A helical minibinder on a PIN domain

The surface covered by the binder was mostly helical, with small and hydrophobic side chains in the middle and charged ones, many of them acidic, around the rim. It belonged to a PIN domain-containing protein from Acidobacteriota.

The target sequence: MNIYLDACCLNRLTDDQNQPRIREEAAAVERVFKLVRDGTVQWISSDALADEIDRNPDLERKSGNVALLALASEIIEENDQIAHRAKALHKAGYGVFDALHLACAEAARVDVMLTTDDRFVRKASRGDGRPRVAVRNPLFWSQENSP

The starting binder, 75 residues with three helices: RRRRERWERSARIVREIAARDDDDEDARVDEIWRRFRDEDRRRGRRRRGGGRISRRTRRVFILAAEVLRPRRRRQ

Folding the sequences together gives this model.
């Protein structure tokens, strides 16, 4: 099983844990990485995510996310087809990075894209831009894929 | 592309340190942090945060090193 993670999934691990939902999502992201360790899932990432991580001015958050990115089995390279698809998704109402991540996930043909951005999940579930990859919150996805 | 090379370099840093045959988890985490700070300084010439990492960031480094650590070797 191949998965794609966006930046907000990674950031959840270093976000302030003062809210129950944030703690639950962080625990779910940790479970996802344990599935990566066990070989149950393969994390396919992209140079789009690497760029987004590199732009973060918070050195601690950036460094933690860079370390996590080492866990990806593949980093796909953005190309013109991905860029064109991302523009179409952006016109359909996705944010710029959300559209690019979804286009990358589609190009990688992953089984699911994980994000903690529930607006992103809702847009994709409505079929906005006709996404080719399911977009799920790791909290609910990991519960369904827990042994 | 330069982004791919940076990722490969960063991944190698984590893998090398995670593979160390020692018991000192804190030392491995501190070394990952040091190497990443040095890498960031070399690229940007400006630094933010010169002290100890937060507990949350330390936990992330522990997680990353644990996932990449060779295991089942020996016992």

Nothing was measured in the lab, so every structure and outcome here was a computed prediction. Each variant was compared with the parent sequence, meaning the best design up to that point.

The first variant was Arg52Ala+Phe61Tyr. The binder's Arg52 only grazed the target's Glu60, while Phe61, in helix 3, lay against the target's Ser63, Gly64 and Ala67. Predicted binding strength was far lower than for the parent sequence, and the binder could not be placed reliably. A hydroxyl may fit poorly on that tight surface, though the mutations were not tested separately.

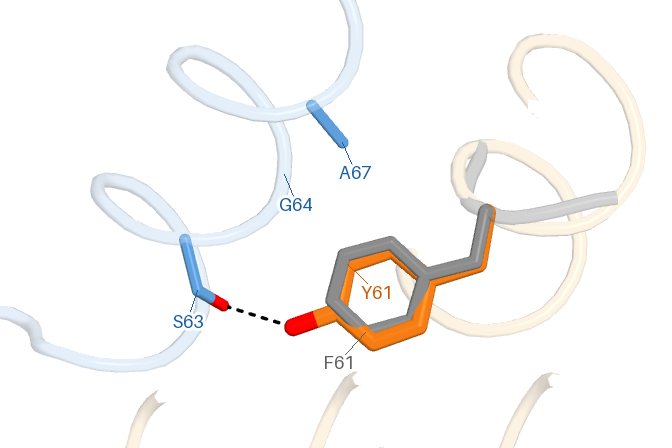
Phe61Tyr beside the target's Ser63, Gly64 and Ala67, with the old side chain gray, the new one orange and target residues blue. Only one of the repeated predictions is pictured each time, with dashes for its possible hydrogen bonds; the discussion ignores those that don't recur across predictions.

Phe61Leu+Ala64Gly changed the same ring along with a nearby alanine that touched the target's Ala67. Relative to the parent sequence, the pair was predicted to strongly disfavor complex formation. No dependable pose emerged. Both mutations removed packing surface, and glycine may also have loosened the helix.

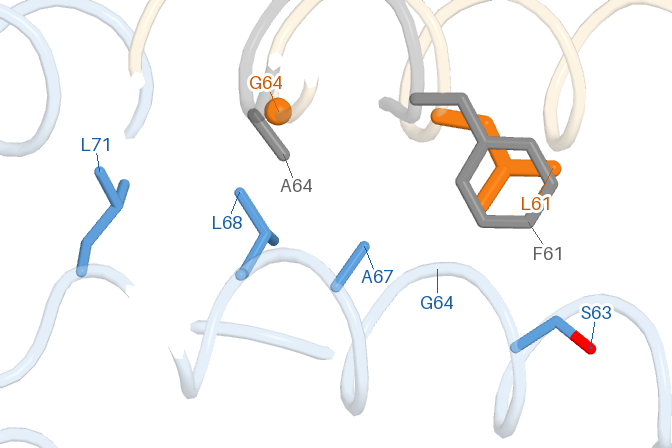
Phe61Leu+Ala64Gly with the target's Ser63, Gly64, Ala67, Leu68 and Leu71.

Val60Ser+Leu63Lys stayed in helix 3, where the valine met the target's Leu13, Gly64 and Leu68, and the leucine met its Phe33. What came out was a steep decline in predicted binding, with the binder's position left uncertain. Polar groups probably suited this hydrophobic patch badly.

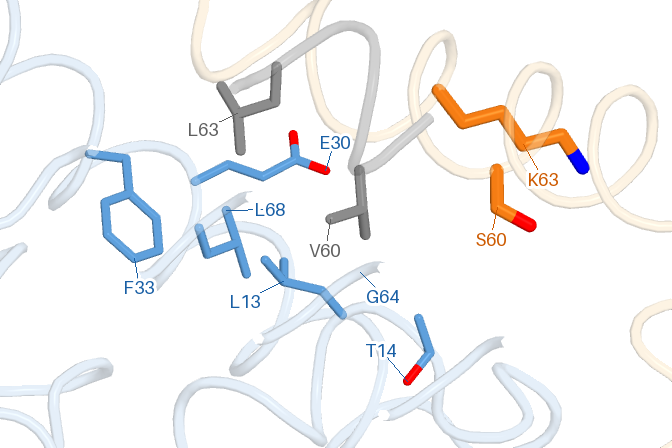
Val60Ser+Leu63Lys, laid onto the earlier design's pose, near the target's Leu13, Phe33, Gly64 and Leu68.

Next came Arg4Glu+Trp33Arg. Arg4, in helix 1, formed a salt bridge with the target's Glu77 and a hydrogen bond to its Ile75 backbone. Trp33, in helix 2, rested on the target's Leu59, Glu60 and Ser63. Basically, the pair pushed predicted binding sharply downward, leaving no trustworthy complex. Either acid facing acid or the missing ring could have been responsible.

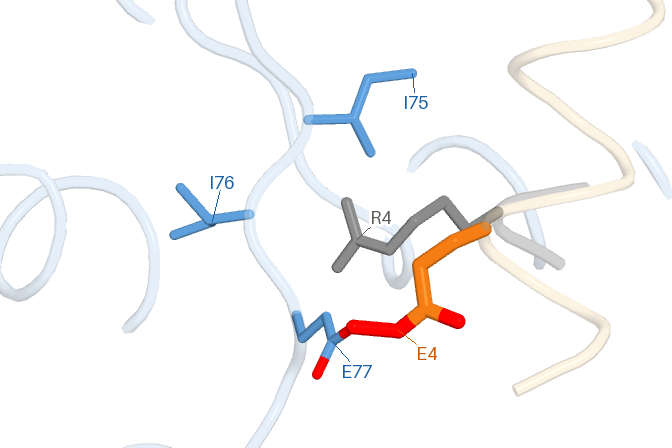
Arg4Glu beside the target's Ile75, Ile76 and Glu77.

Arg15Met+Arg56Gln replaced arginines that hydrogen-bonded to the target backbone, at Ala70 and Thr14 respectively. Modelled binding strength was lower than for the parent sequence. Met15 made no lasting contact, and Gln56 touched Thr14 without the bond. Losing those bonds, or positive charge near an acidic surface, may have been the cost.

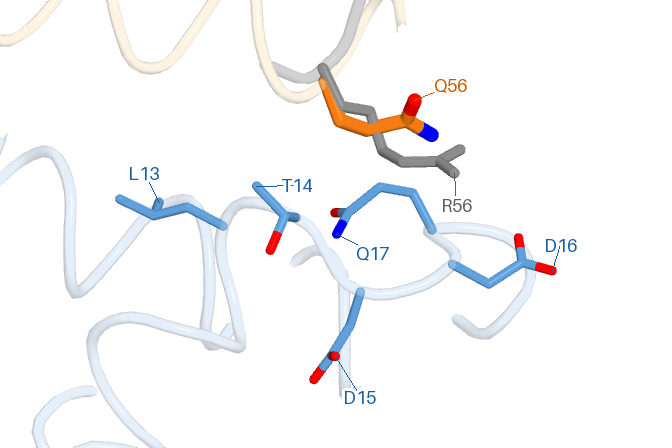
Arg56Gln beside the target's Thr14, Asp15 and Asp16.

Arg56Lys changed only the arginine that bonded to and leaned on the target's Thr14. It seemed, in the prediction, to leave complex formation unaffected, and the parent sequence stayed. Lysine kept the packing and charge but lost the hydrogen bond, suggesting that this bond was dispensable.

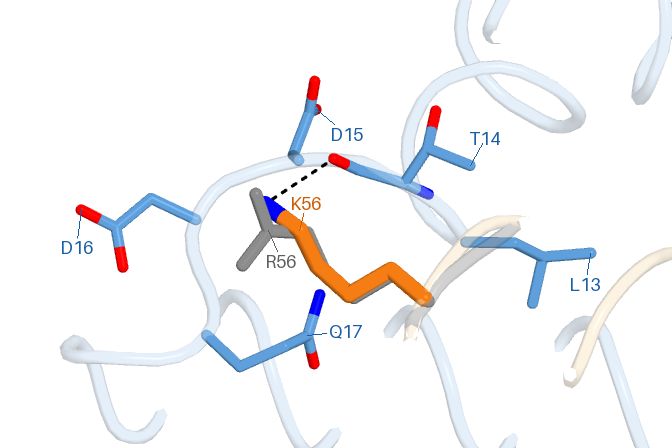
Arg56Lys beside the target's Thr14, Asp15 and Asp16.

Arg3Val+Glu66Ala altered residues that formed salt bridges, Arg3 with the target's Asp51 and Glu66 with its Arg37. The result was an improvement in predicted binding, and this became the parent sequence. Val3 sat against the target's Asp47, while Ala66 hardly reached Arg37. Elsewhere, the binder's Arg4 paired with the target's Glu74, Arg45 paired with its Asp54, and Arg47 settled on its Leu59. These new contacts may have outweighed the lost bridges.

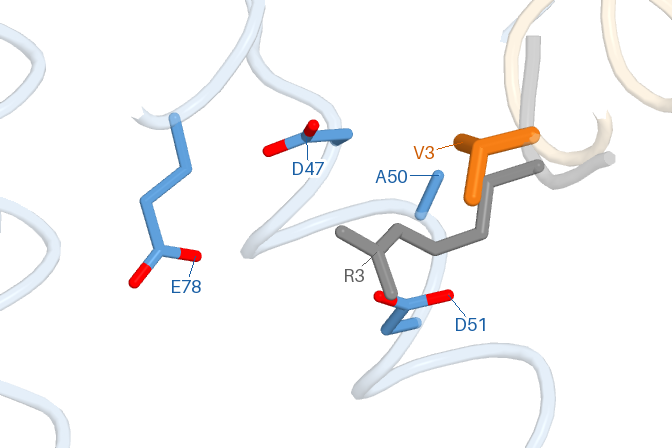
Arg3Val near the target's Asp47, Ala50 and Asp51.

In Trp7Met+Arg55Pro, the original tryptophan lay on the target's Leu69 and Ile75 and hydrogen-bonded to the Leu69 backbone, while the arginine had no stable partner. Predicted binding went essentially nowhere, and neither mutation was kept. Met7 reached the target's Ala50, Asp54, Val66 and Leu69, the binder's Val3 and Arg4 changed partners, and Pro55 stayed clear. A flexible hydrophobic side chain apparently found equivalent packing.

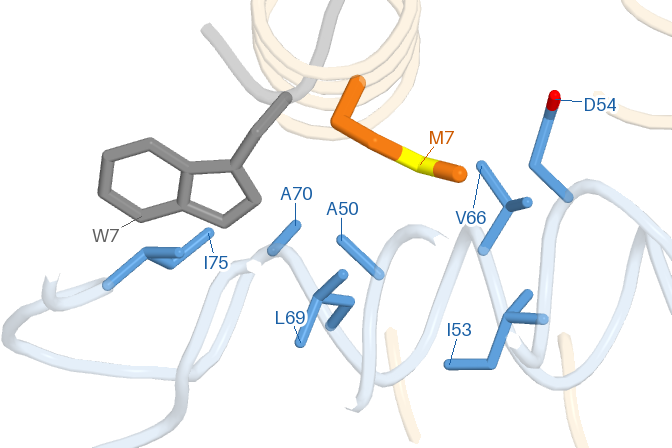
Trp7Met among the target's Ala50, Asp54, Val66, Leu69 and Ile75.

Val3Arg put arginine back in place of the valine touching the target's Asp47. Computed binding strength was far lower than for the parent sequence. Arg3 regained the target's Asp51, but the binder's Arg6 lost its bridge to that aspartate, Arg4 lost the target's Glu74, and Arg47 left its Leu59. The long side chain may have competed with its neighbors. This single reversal pointed to valine as an important part of the earlier gain.

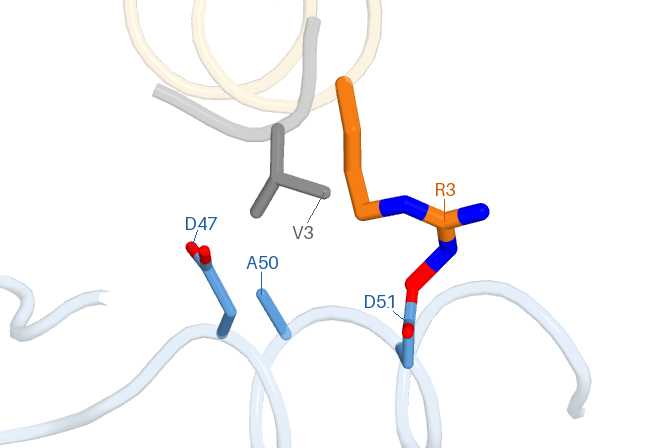
Val3Arg near the target's Asp47, Ala50 and Asp51.

Arg1Asn+Val14Asn changed a terminal residue that brushed the target's Glu77 and a helix 1 valine that lay on its Ala67 and Ala70. The pair was predicted to strongly disfavor complex formation, and no reliable arrangement was found. An amide against those alanines seemed the likelier problem, though that was not isolated.

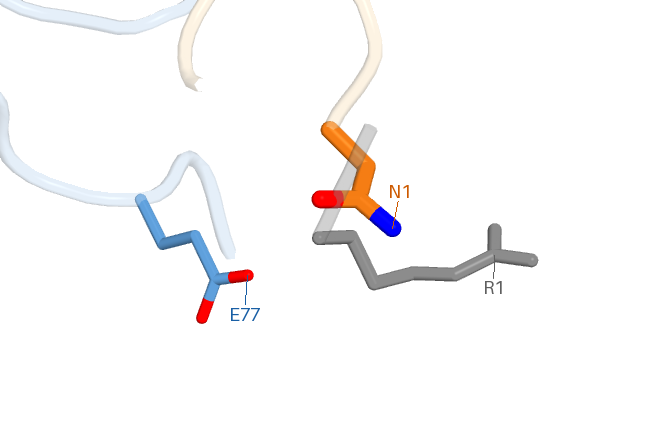
Arg1Asn, laid onto the earlier design's pose, near the target's Glu77.

Arg1Ser changed that terminal residue alone, with its faint contact to the target's Glu77. It brought an improvement in predicted binding and became the parent sequence. Serine hardly touched Glu77 either, although the binder's Trp7 now also met the target's Ala72. The contacts did not clearly explain the gain.

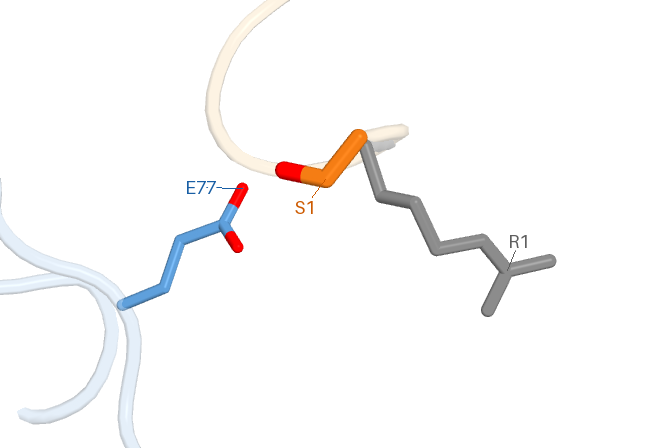
Arg1Ser near the target's Glu77.

Val67Gly removed a helix 3 side chain that rested on the target's Arg37 and Leu71. This pushed predicted binding steeply downward. Glycine scarcely reached either residue, and contacts shifted as far away as helix 1. The valine probably filled a space that helped seat the whole binder.

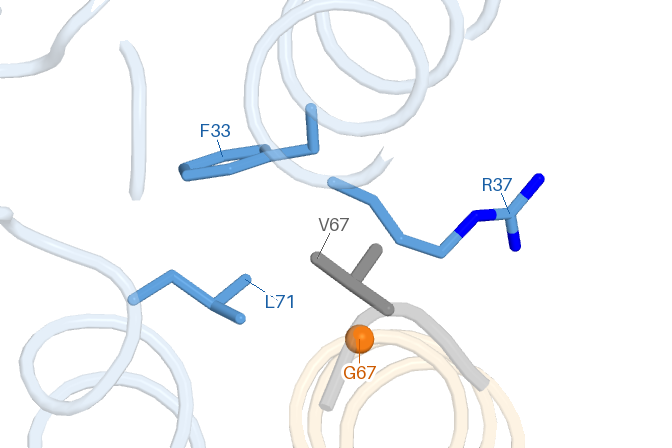
Val67Gly beside the target's Phe33, Arg37 and Leu71.

Val3Arg+Thr57Val replaced the valine on the target's Asp47 and a threonine hydrogen-bonded to its Glu60. Binding strength was expected to be lower than for the parent sequence. Arg3 again bridged to the target's Asp51 while the binder's Arg6 lost it, and Val57 touched Glu60 without a hydrogen bond. Since Val3Arg had already been unfavorable alone, the threonine's contribution remained unclear.

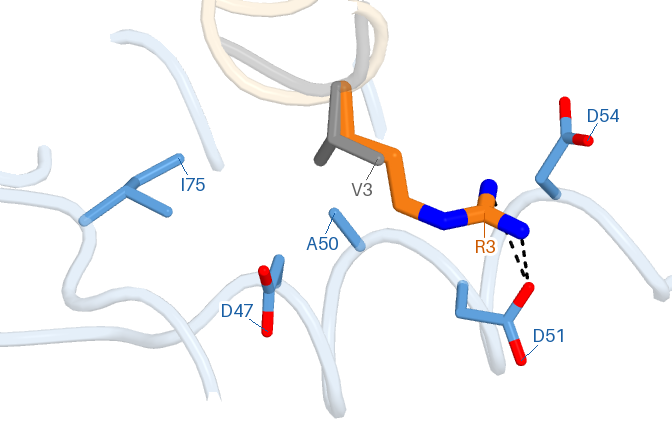
Val3Arg near the target's Asp47, Asp51 and Asp54.

Trp33Lys exchanged the ring covering the target's Leu59, Glu60 and Ser63. Relative to the parent sequence, it was predicted to heavily disfavor complex formation. Lys33 held no persistent contact, and the binder's Asp40 also came away from Leu59. Together with the earlier variant carrying arginine here, this suggested that a positive charge could not replace broad aromatic packing, even beside a glutamate.

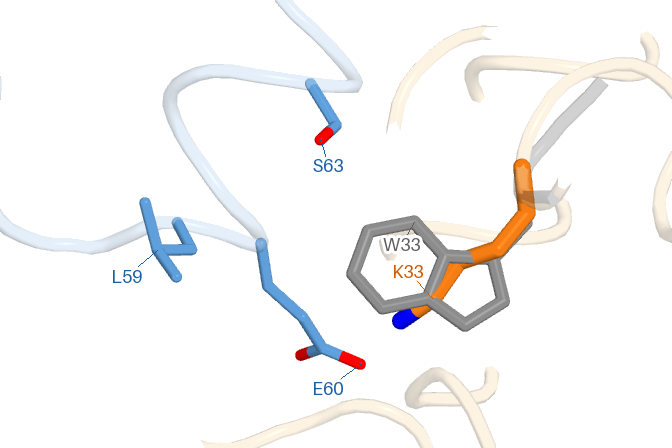
Trp33Lys beside the target's Leu59, Glu60 and Ser63.

Arg56Lys returned on the newer parent sequence, where the arginine lay against the target's Thr14 and Asp15. There was no real shift in predicted binding, and it was not kept. Lysine retained only the Thr14 contact, so either basic residue apparently served at this edge.

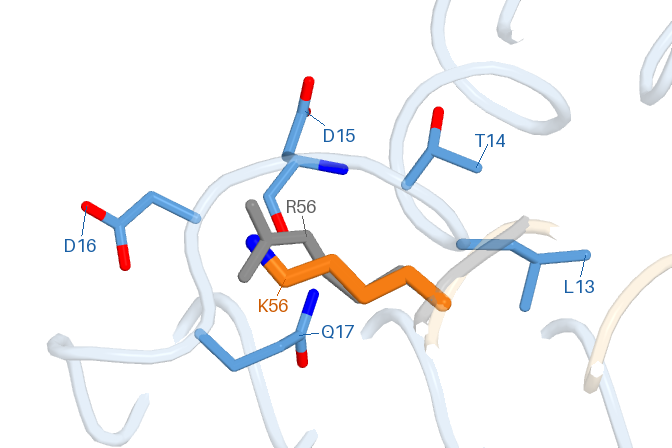
Arg56Lys near the target's Thr14, Asp15 and Gln17.

Arg47Gly+Ile53Pro altered the loop before helix 3. Arg47 lay on the target's Pro57 and Leu59, close to the like charge of its Lys62, and Ile53 touched its Glu60. Basically, predicted binding went nowhere, and the parent sequence stayed. Both new residues made only glancing contact, while the binder's Arg37 moved onto the target's Leu59. That replacement, or relief of charge repulsion, may have offset the lost packing.

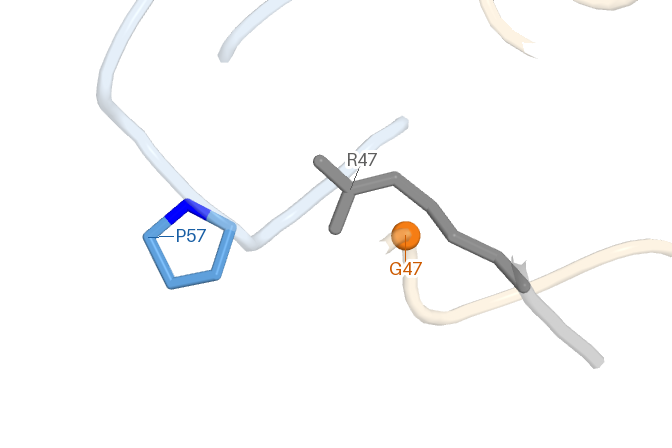
Arg47Gly near the target's Pro57, with the old binder laid onto the new pose.

The best design overall carried Arg1Ser+Arg3Val+Glu66Ala. It was predicted to bind far better than the starting binder, with a confidently modelled interface.

Its sequence: SRVRERWERSARIVREIAARDDDDEDARVDEIWRRFRDEDRRRGRRRRGGGRISRRTRRVFILAAAVLRPRRRRQ

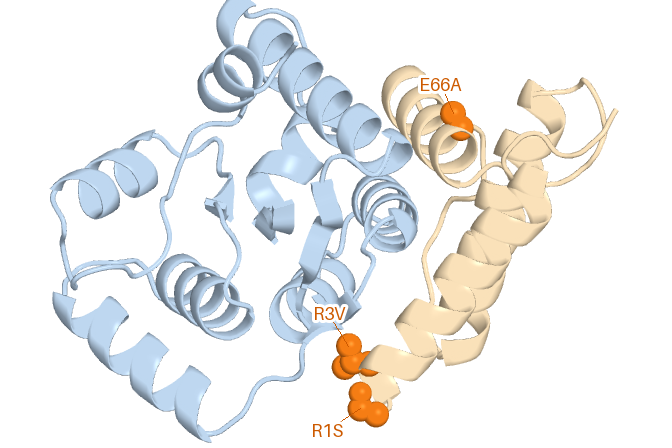
The whole final complex, with the target pale blue, the binder pale orange and side chains that differ from the start as orange spheres.

So what did this target want? The predictions favored hydrophobic cover over its surface from Leu59 to Leu71, extending to its Leu13 and Phe33. The clearest evidence was for the binder's aromatic Trp33 and branched Val67. Its Val14, Val60, Phe61, Leu63 and Ala64 also belonged to that core, though they were only changed in pairs. Variants placing polar groups or glycine at these positions all fared badly in the predictions.

At the rim, the predictions favored the binder's Arg4, Arg6 and Arg45 facing target acids, but valine at position 3 and serine at position 1. Binder position 7 accepted tryptophan or methionine, position 56 accepted arginine or lysine, and loop positions 47 and 53 tolerated a joint change. The things to avoid, on this computed evidence, were hollowing out the core, burying polar groups in it, and crowding the start of helix 1 with arginine merely because an acid lay nearby.